# Tuning a minibinder against the LeuA allosteric domain protein

The starting design is a 72-residue minibinder with three helices and a little strand structure, modelled against a largely helical surface. Its target is an alphaproteobacterial protein containing the allosteric (dimerisation) domain of 2-isopropylmalate synthase, LeuA.

Target sequence: MEEILKQIKLKEDKGFSFDLAQASFELLAHKILGSLPCYFEVKRYRVSVERRKNKYNEMVSMSEAVVVVKVDGEKKLSVSESLDESGSDRGPVNALSKALSKDLGPYQSIIADLRLVDFKVRITQGGTEAVTRVIIDCEDSQGHRWSTVGVSANIVDASFEALLDAINWKLIRDYNVEGPLR

Starting binder: SEEEERIKRELVPLFKEVFRYAYEGNKEKAKEVLIEILEIAEKNPAVFRIPIAGEVYEGPEAFLKVMEDYLN

Predicted structure:
């Protein structure tokens, strides 16, 4: 126990806050309690970026995402794709978010008003390899705001984890359902 | 197991308190309740099983590992 308290103190001295990415923290509690519903399962995802010159000889960026999901209770897989032509540095993540949210059966209408307000990316050292941390700030049309975090060796996977948490948080709050932490 | 389920039921009010204090901005009390949760995790590591990057971690170390990932 004394080592645990020391680690908590060290993290606080480095700026850790319990309210950072609070939605992901609440989802962690659900995982520990065994009360995290399985609304859908992502079987596969792919993100690609293409840069090319348009008809005005300007370099533009296009991002494409394909996501394969199995929605809980469905017998077949759903395949969704999306395109982001904004040229934004966030194009790949925007495409992934749109594809992931596109065809979730009964859940799609509930998450349709989910908006990604901000992306914060930080690269940290994890032993011998860099670790990417993505924080996503979300809001919906009811004025709710929440934040999620994903951590992985690469930014696409970190973004995917944060997006899953964003969707699951909204579903837990809005689709159903009594759980021990409501 | 039945023992694991009993411990999970004991954890429910503690998690609710952590979230409430964090929402209210009372970081000191939120930390106090978190420490109580970690004491339970130390005594009951099987209840705190968290998969991280394809490996399963147990006990308070699993929880602290996830907290480390939340650092900004």

The binder's first helix lies across target F25, A29 and L33. Its second covers target I4, L5 and I8, and its third reaches target F16, L28 and the strand residues around R133.

All structures and binding outcomes here are computed predictions, with nothing measured. Each mutant is made from the best design so far, called the template, and compared with it.

1. Q: For binding to the target, is D69G an upgrade or a downgrade? A: Neither; the prediction is a sideways move. Binder D69, in helix 3, hydrogen-bonds to target R133 through its backbone, and glycine keeps that bond, which may be why the side chain is dispensable. Helix 2 loses some packing at no evident cost. The template stays.

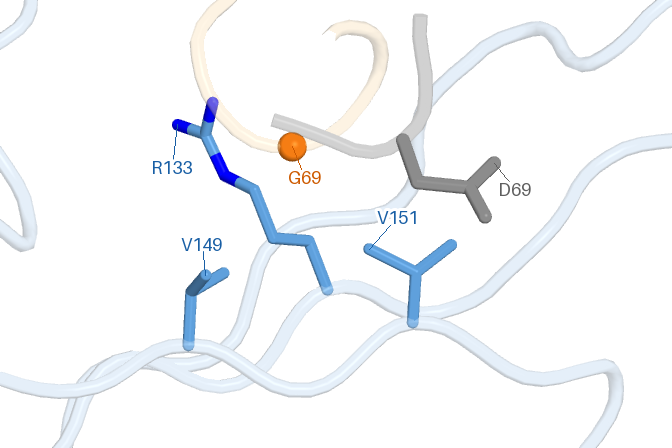
D69G near target R133, V149 and V151, with the old side chain gray, the new residue orange and target residues blue. In every panel, a dashed line is a polar contact in that particular model; the text counts only contacts that most of the models share.

2. Q: What does I35V do to binding? A: Nothing notable; predicted binding holds steady. Binder I35, in helix 2, rests against target L5. Valine is one carbon smaller but still branched and hydrophobic, and it reaches the same leucine. The template keeps isoleucine.

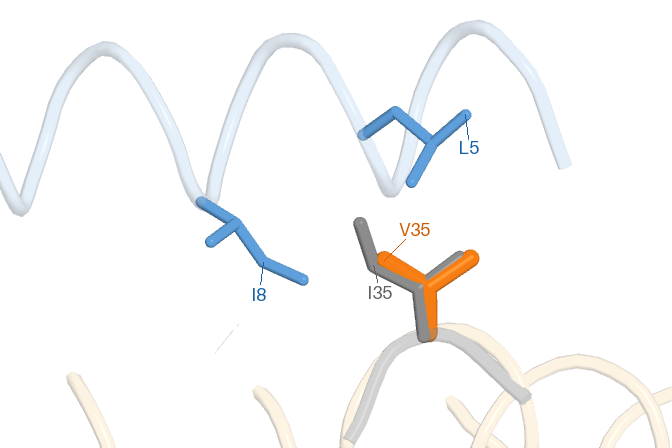
I35V beside target L5 and I8.

3. Q: True or false: V66I would outperform the template in binding the target. A: False, the two are predicted to tie. Either side chain at this helix 3 position meets target L28. New contacts elsewhere, from binder M67 to target F25 and binder E68 to target K11, bring no clear benefit, so valine stays.

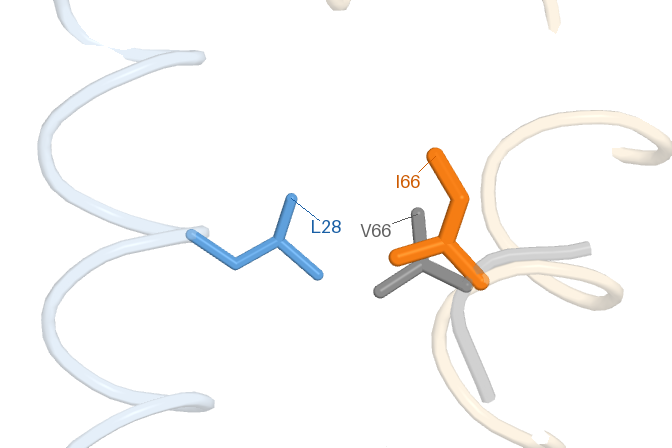
V66I beside target L28.

4. Q: Is K31I/F63Q an upgrade or a downgrade for binding? A: A large predicted downgrade. In the template, binder K31 in helix 2 lies against target I8 and forms a salt bridge with target E12, while binder F63 in helix 3 sits among target F25, L28 and I32. The mutant cannot be placed reliably, so its contacts are unknown. Removing the charge pair or putting a polar amide in a greasy patch could each hurt. Neither change is kept.

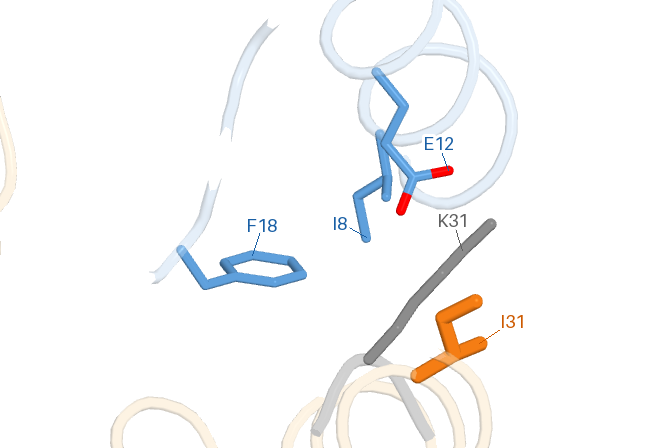
K31I near target I8, E12 and F18, with the mutant laid onto the earlier design's pose.

5. Q: What does F48Y do to binding? A: It sharply weakens predicted binding. Binder F48, in a loop, leans on target I32, and with tyrosine there no dependable binding arrangement emerges. The only addition is a hydroxyl, which may crowd the site or be buried without a hydrogen-bond partner. Phenylalanine stays.

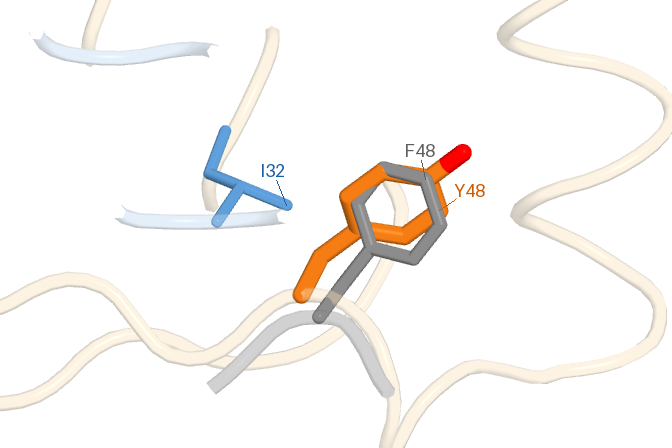
F48Y beside target I32.

6. Q: True or false: V12R would bind the target better than the template does. A: True, it is predicted to. Binder V12, in helix 1, touches target L33 and P180; arginine touches target L33 and L181. No salt bridge appears, so its long hydrocarbon stem may be what suits this spot. Nearby, binder V18 trades target F25 for F18, which binder A22 also reaches, while binder K16 loses its hydrogen bond to target P180. The gain could lie in this wider resettling. V12R joins the template.

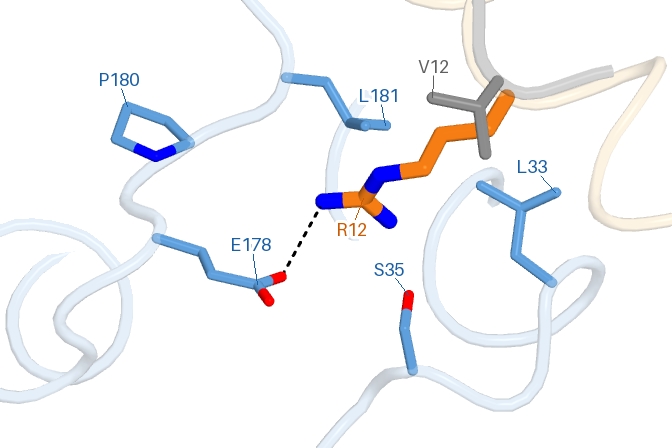
V12R among target L33, S35, E178, P180 and L181.

7. Q: Does F15E/R20K upgrade or downgrade binding? A: It is a severe computed downgrade. Both positions lie in helix 1, where binder F15 covers target A29, I32 and L33 and binder R20 has no consistent partner. The mutant's placement is too uncertain to read. A carboxylate facing that hydrophobic patch is a likelier culprit than the conservative lysine swap, though neither is tested alone. Both are dropped.

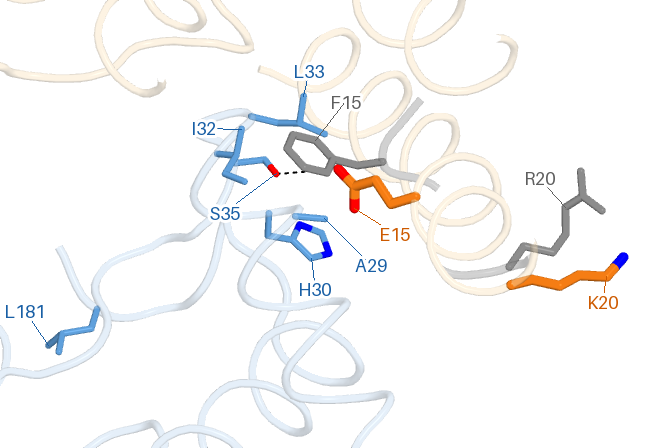
F15E/R20K with target A29, I32, L33 and L181.

8. Q: What does F63L do to binding? A: It strengthens predicted binding. In the current template, binder F63 contacts only target L28, and leucine just grazes target F25 and L28. Those light contacts do not explain the gain. Perhaps a smaller hydrophobe lets neighbouring helix 2 settle differently: binder K31 picks up target I8, and binder E42 shifts from target M1 to I4. The template is now V12R/F63L.

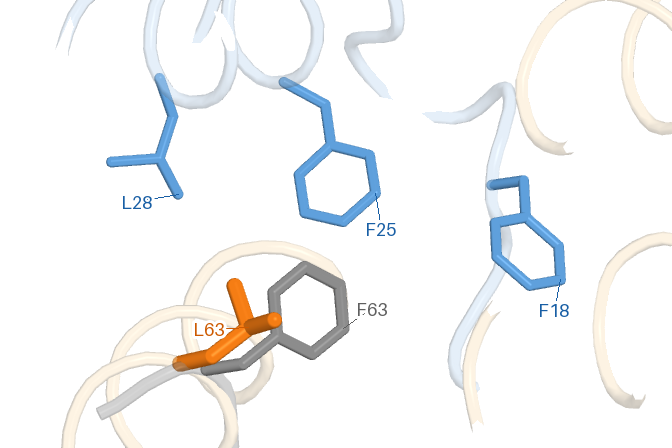
F63L near target F18, F25 and L28.

9. Q: True or false: D69E would beat the template at binding. A: False, the prediction is a tie. Glutamate keeps the backbone hydrogen bond to target R133 but gives up the aspartate's contact with target V151. As with glycine, the side chain seems to matter little, and the change is left behind.

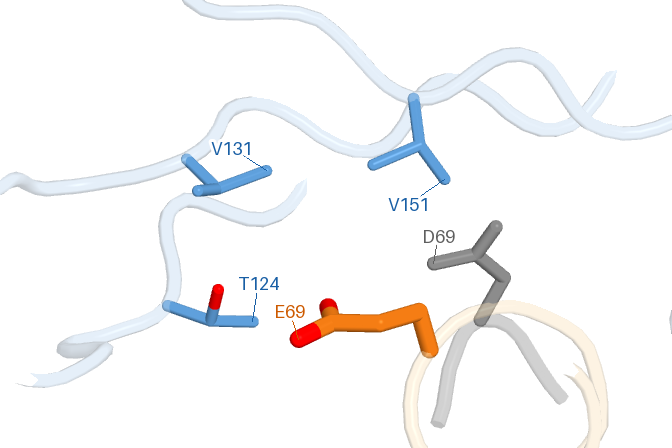
D69E near target T124, V131 and V151.

10. Q: For binding, is L38A an upgrade or a downgrade? A: A predicted downgrade. Binder L38, in helix 2, fits against target I4 and I8, whereas alanine only brushes target L5 and I8. Neighbouring contacts rearrange, and binder K31 loses its salt bridge to target E12. Leucine's bulk probably keeps the facing helices aligned, and it stays.

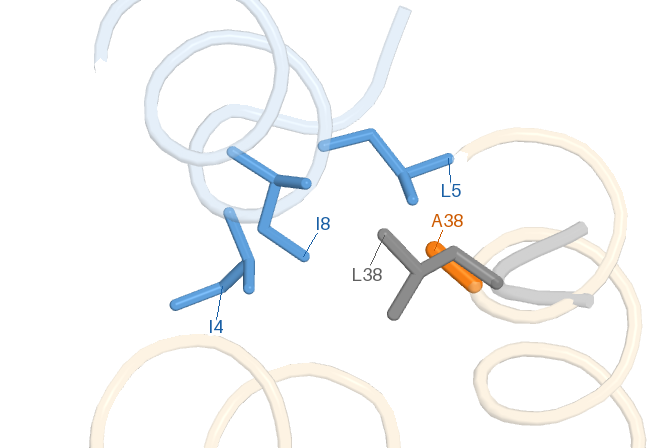
L38A opposite target I4, L5 and I8.

11. Q: What does A22M/L71F do to binding? A: It makes modelled binding stronger. In helix 1, methionine keeps alanine's contact with target F18 and extends to target F25. In helix 3, binder L71 lies against target K11, K14 and F16, with a backbone hydrogen bond to target R133. Phenylalanine instead nestles among target F16, S17, F18 and F25 and bonds backbone to backbone with that serine. Both larger side chains plausibly fill out the same aromatic patch, so neither can take sole credit. Both enter the template.

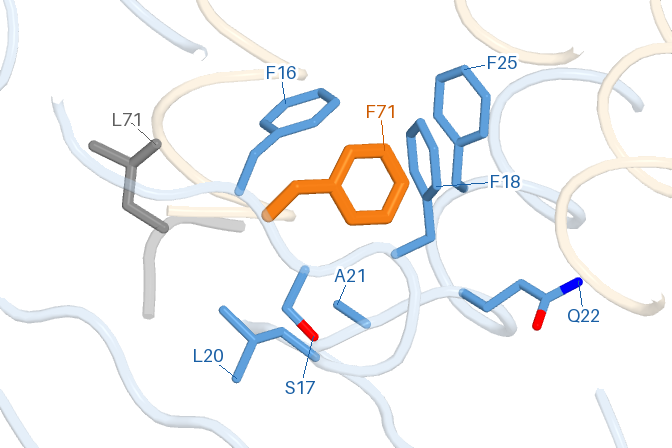
L71F among target F16, S17, F18 and F25, with the old binder laid onto the new pose.

12. Q: True or false: V47M would outperform the template in binding. A: False, they are expected to bind about equally. Binder V47 sits in a loop and only skims target I32. Methionine makes no more of that contact despite its length, suggesting a peripheral position. Valine stays.

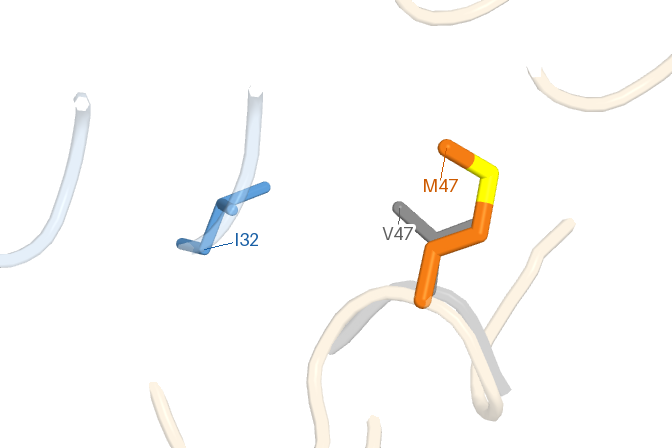
V47M beside target I32.

13. Q: Is K8H/K65A an upgrade or a downgrade for binding? A: A steep predicted downgrade. In helix 1, histidine retains lysine's contact with target L33 and adds hydrogen bonds to the backbone of target I32 and L33. In helix 3, alanine loses lysine's hydrogen bond to the backbone of target Q125. Among other shifts, binder A30, L34 and I52 let go of target F18, F25 and V151, respectively. The losses may outweigh the new bonds, but the blame cannot be divided between the changes. Both lysines stay.

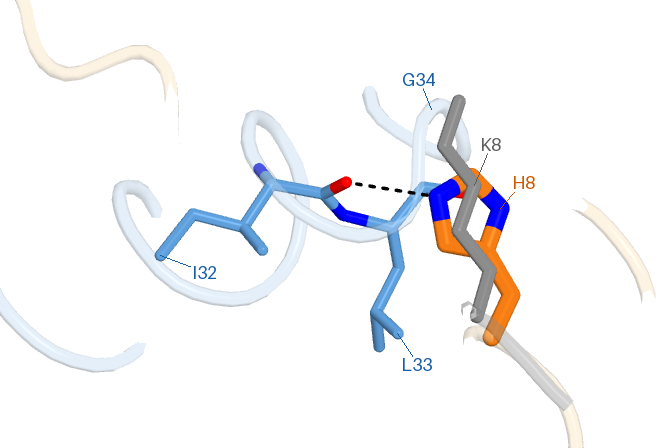
K8H beside target I32, L33 and G34.

14. Q: What does Y70Q do to binding? A: It weakens predicted binding. Binder Y70, in helix 3, contacts target A21, S24, F25 and V149 and shares a backbone hydrogen bond with that alanine. Glutamine holds on to target V149 alone, and helix 2 loses packing against target F18 and F25. The broad ring seems to bridge the target's helix and strand as a slender amide cannot. Tyrosine stays.

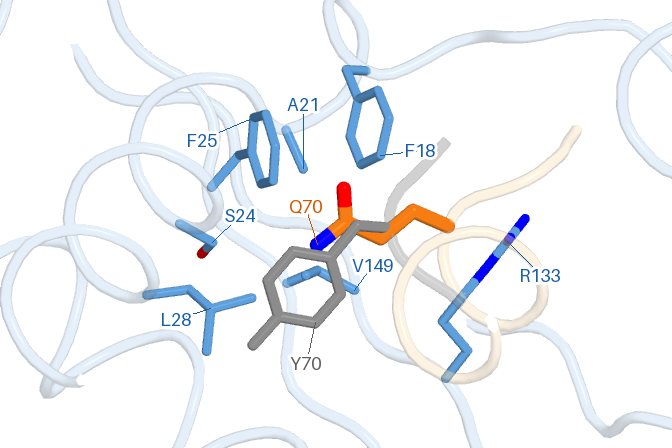
Y70Q among target A21, S24, F25 and V149.

15. Q: True or false: Y23D/D69L would bind better than the template. A: False, they are predicted to come out level. Binder Y23, in helix 1, rests on target R182. Aspartate keeps that contact, adding a salt bridge there and a hydrogen bond to target Q22. Leucine at binder position 69 preserves the contacts with target R133 and V151. The new polar bonds may only repay the cost of shedding water, or the two changes may offset each other. Neither is adopted.

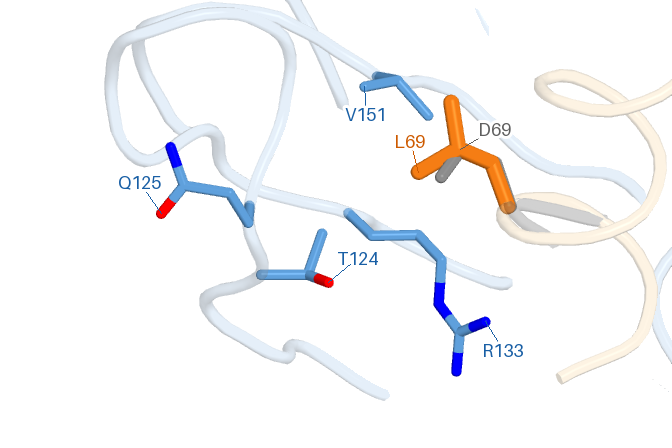
D69L near target T124, Q125, R133 and V151.

The best design overall is V12R/A22M/F63L/L71F. It is predicted to bind far better than the start, with a confidently modelled interface.

Final binder: SEEEERIKRELRPLFKEVFRYMYEGNKEKAKEVLIEILEIAEKNPAVFRIPIAGEVYEGPEALLKVMEDYFN

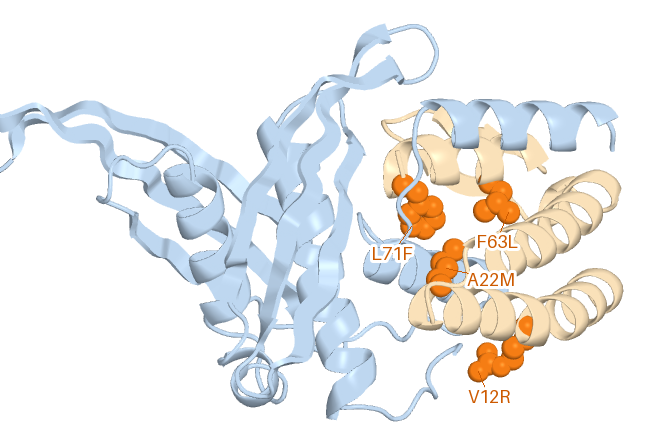
The final complex, with the target pale blue, the binder pale orange and the V12R/A22M/F63L/L71F side chains as orange spheres.

Against this target, the predictions favor broad hydrophobic coverage. The target's aromatic patch of F16, F18 and F25 is best served by large side chains: binder M22 and F71 as a pair, with the ring of Y70 alongside. The target's A29, I32 and L33 face suits phenylalanines at binder positions 15 and 48, and arginine over valine at 12. Target I4 and I8 call for leucine's bulk at binder position 38, while at binder position 63 leucine is preferred to phenylalanine.

The predictions argue against shrinking binder L38, replacing the ring of binder Y70 with an amide, or adding a hydroxyl to binder F48. On the weaker evidence of paired changes, they also favor keeping binder positions 15 and 63 nonpolar and retaining lysines 8, 31 and 65. Binder positions 35, 47 and 66 tolerate modest hydrophobic swaps, and position 69, which bonds through its backbone, accepts varied side chains. Extra hydrogen bonds or salt bridges do not guarantee stronger predicted binding, so protect the packing first.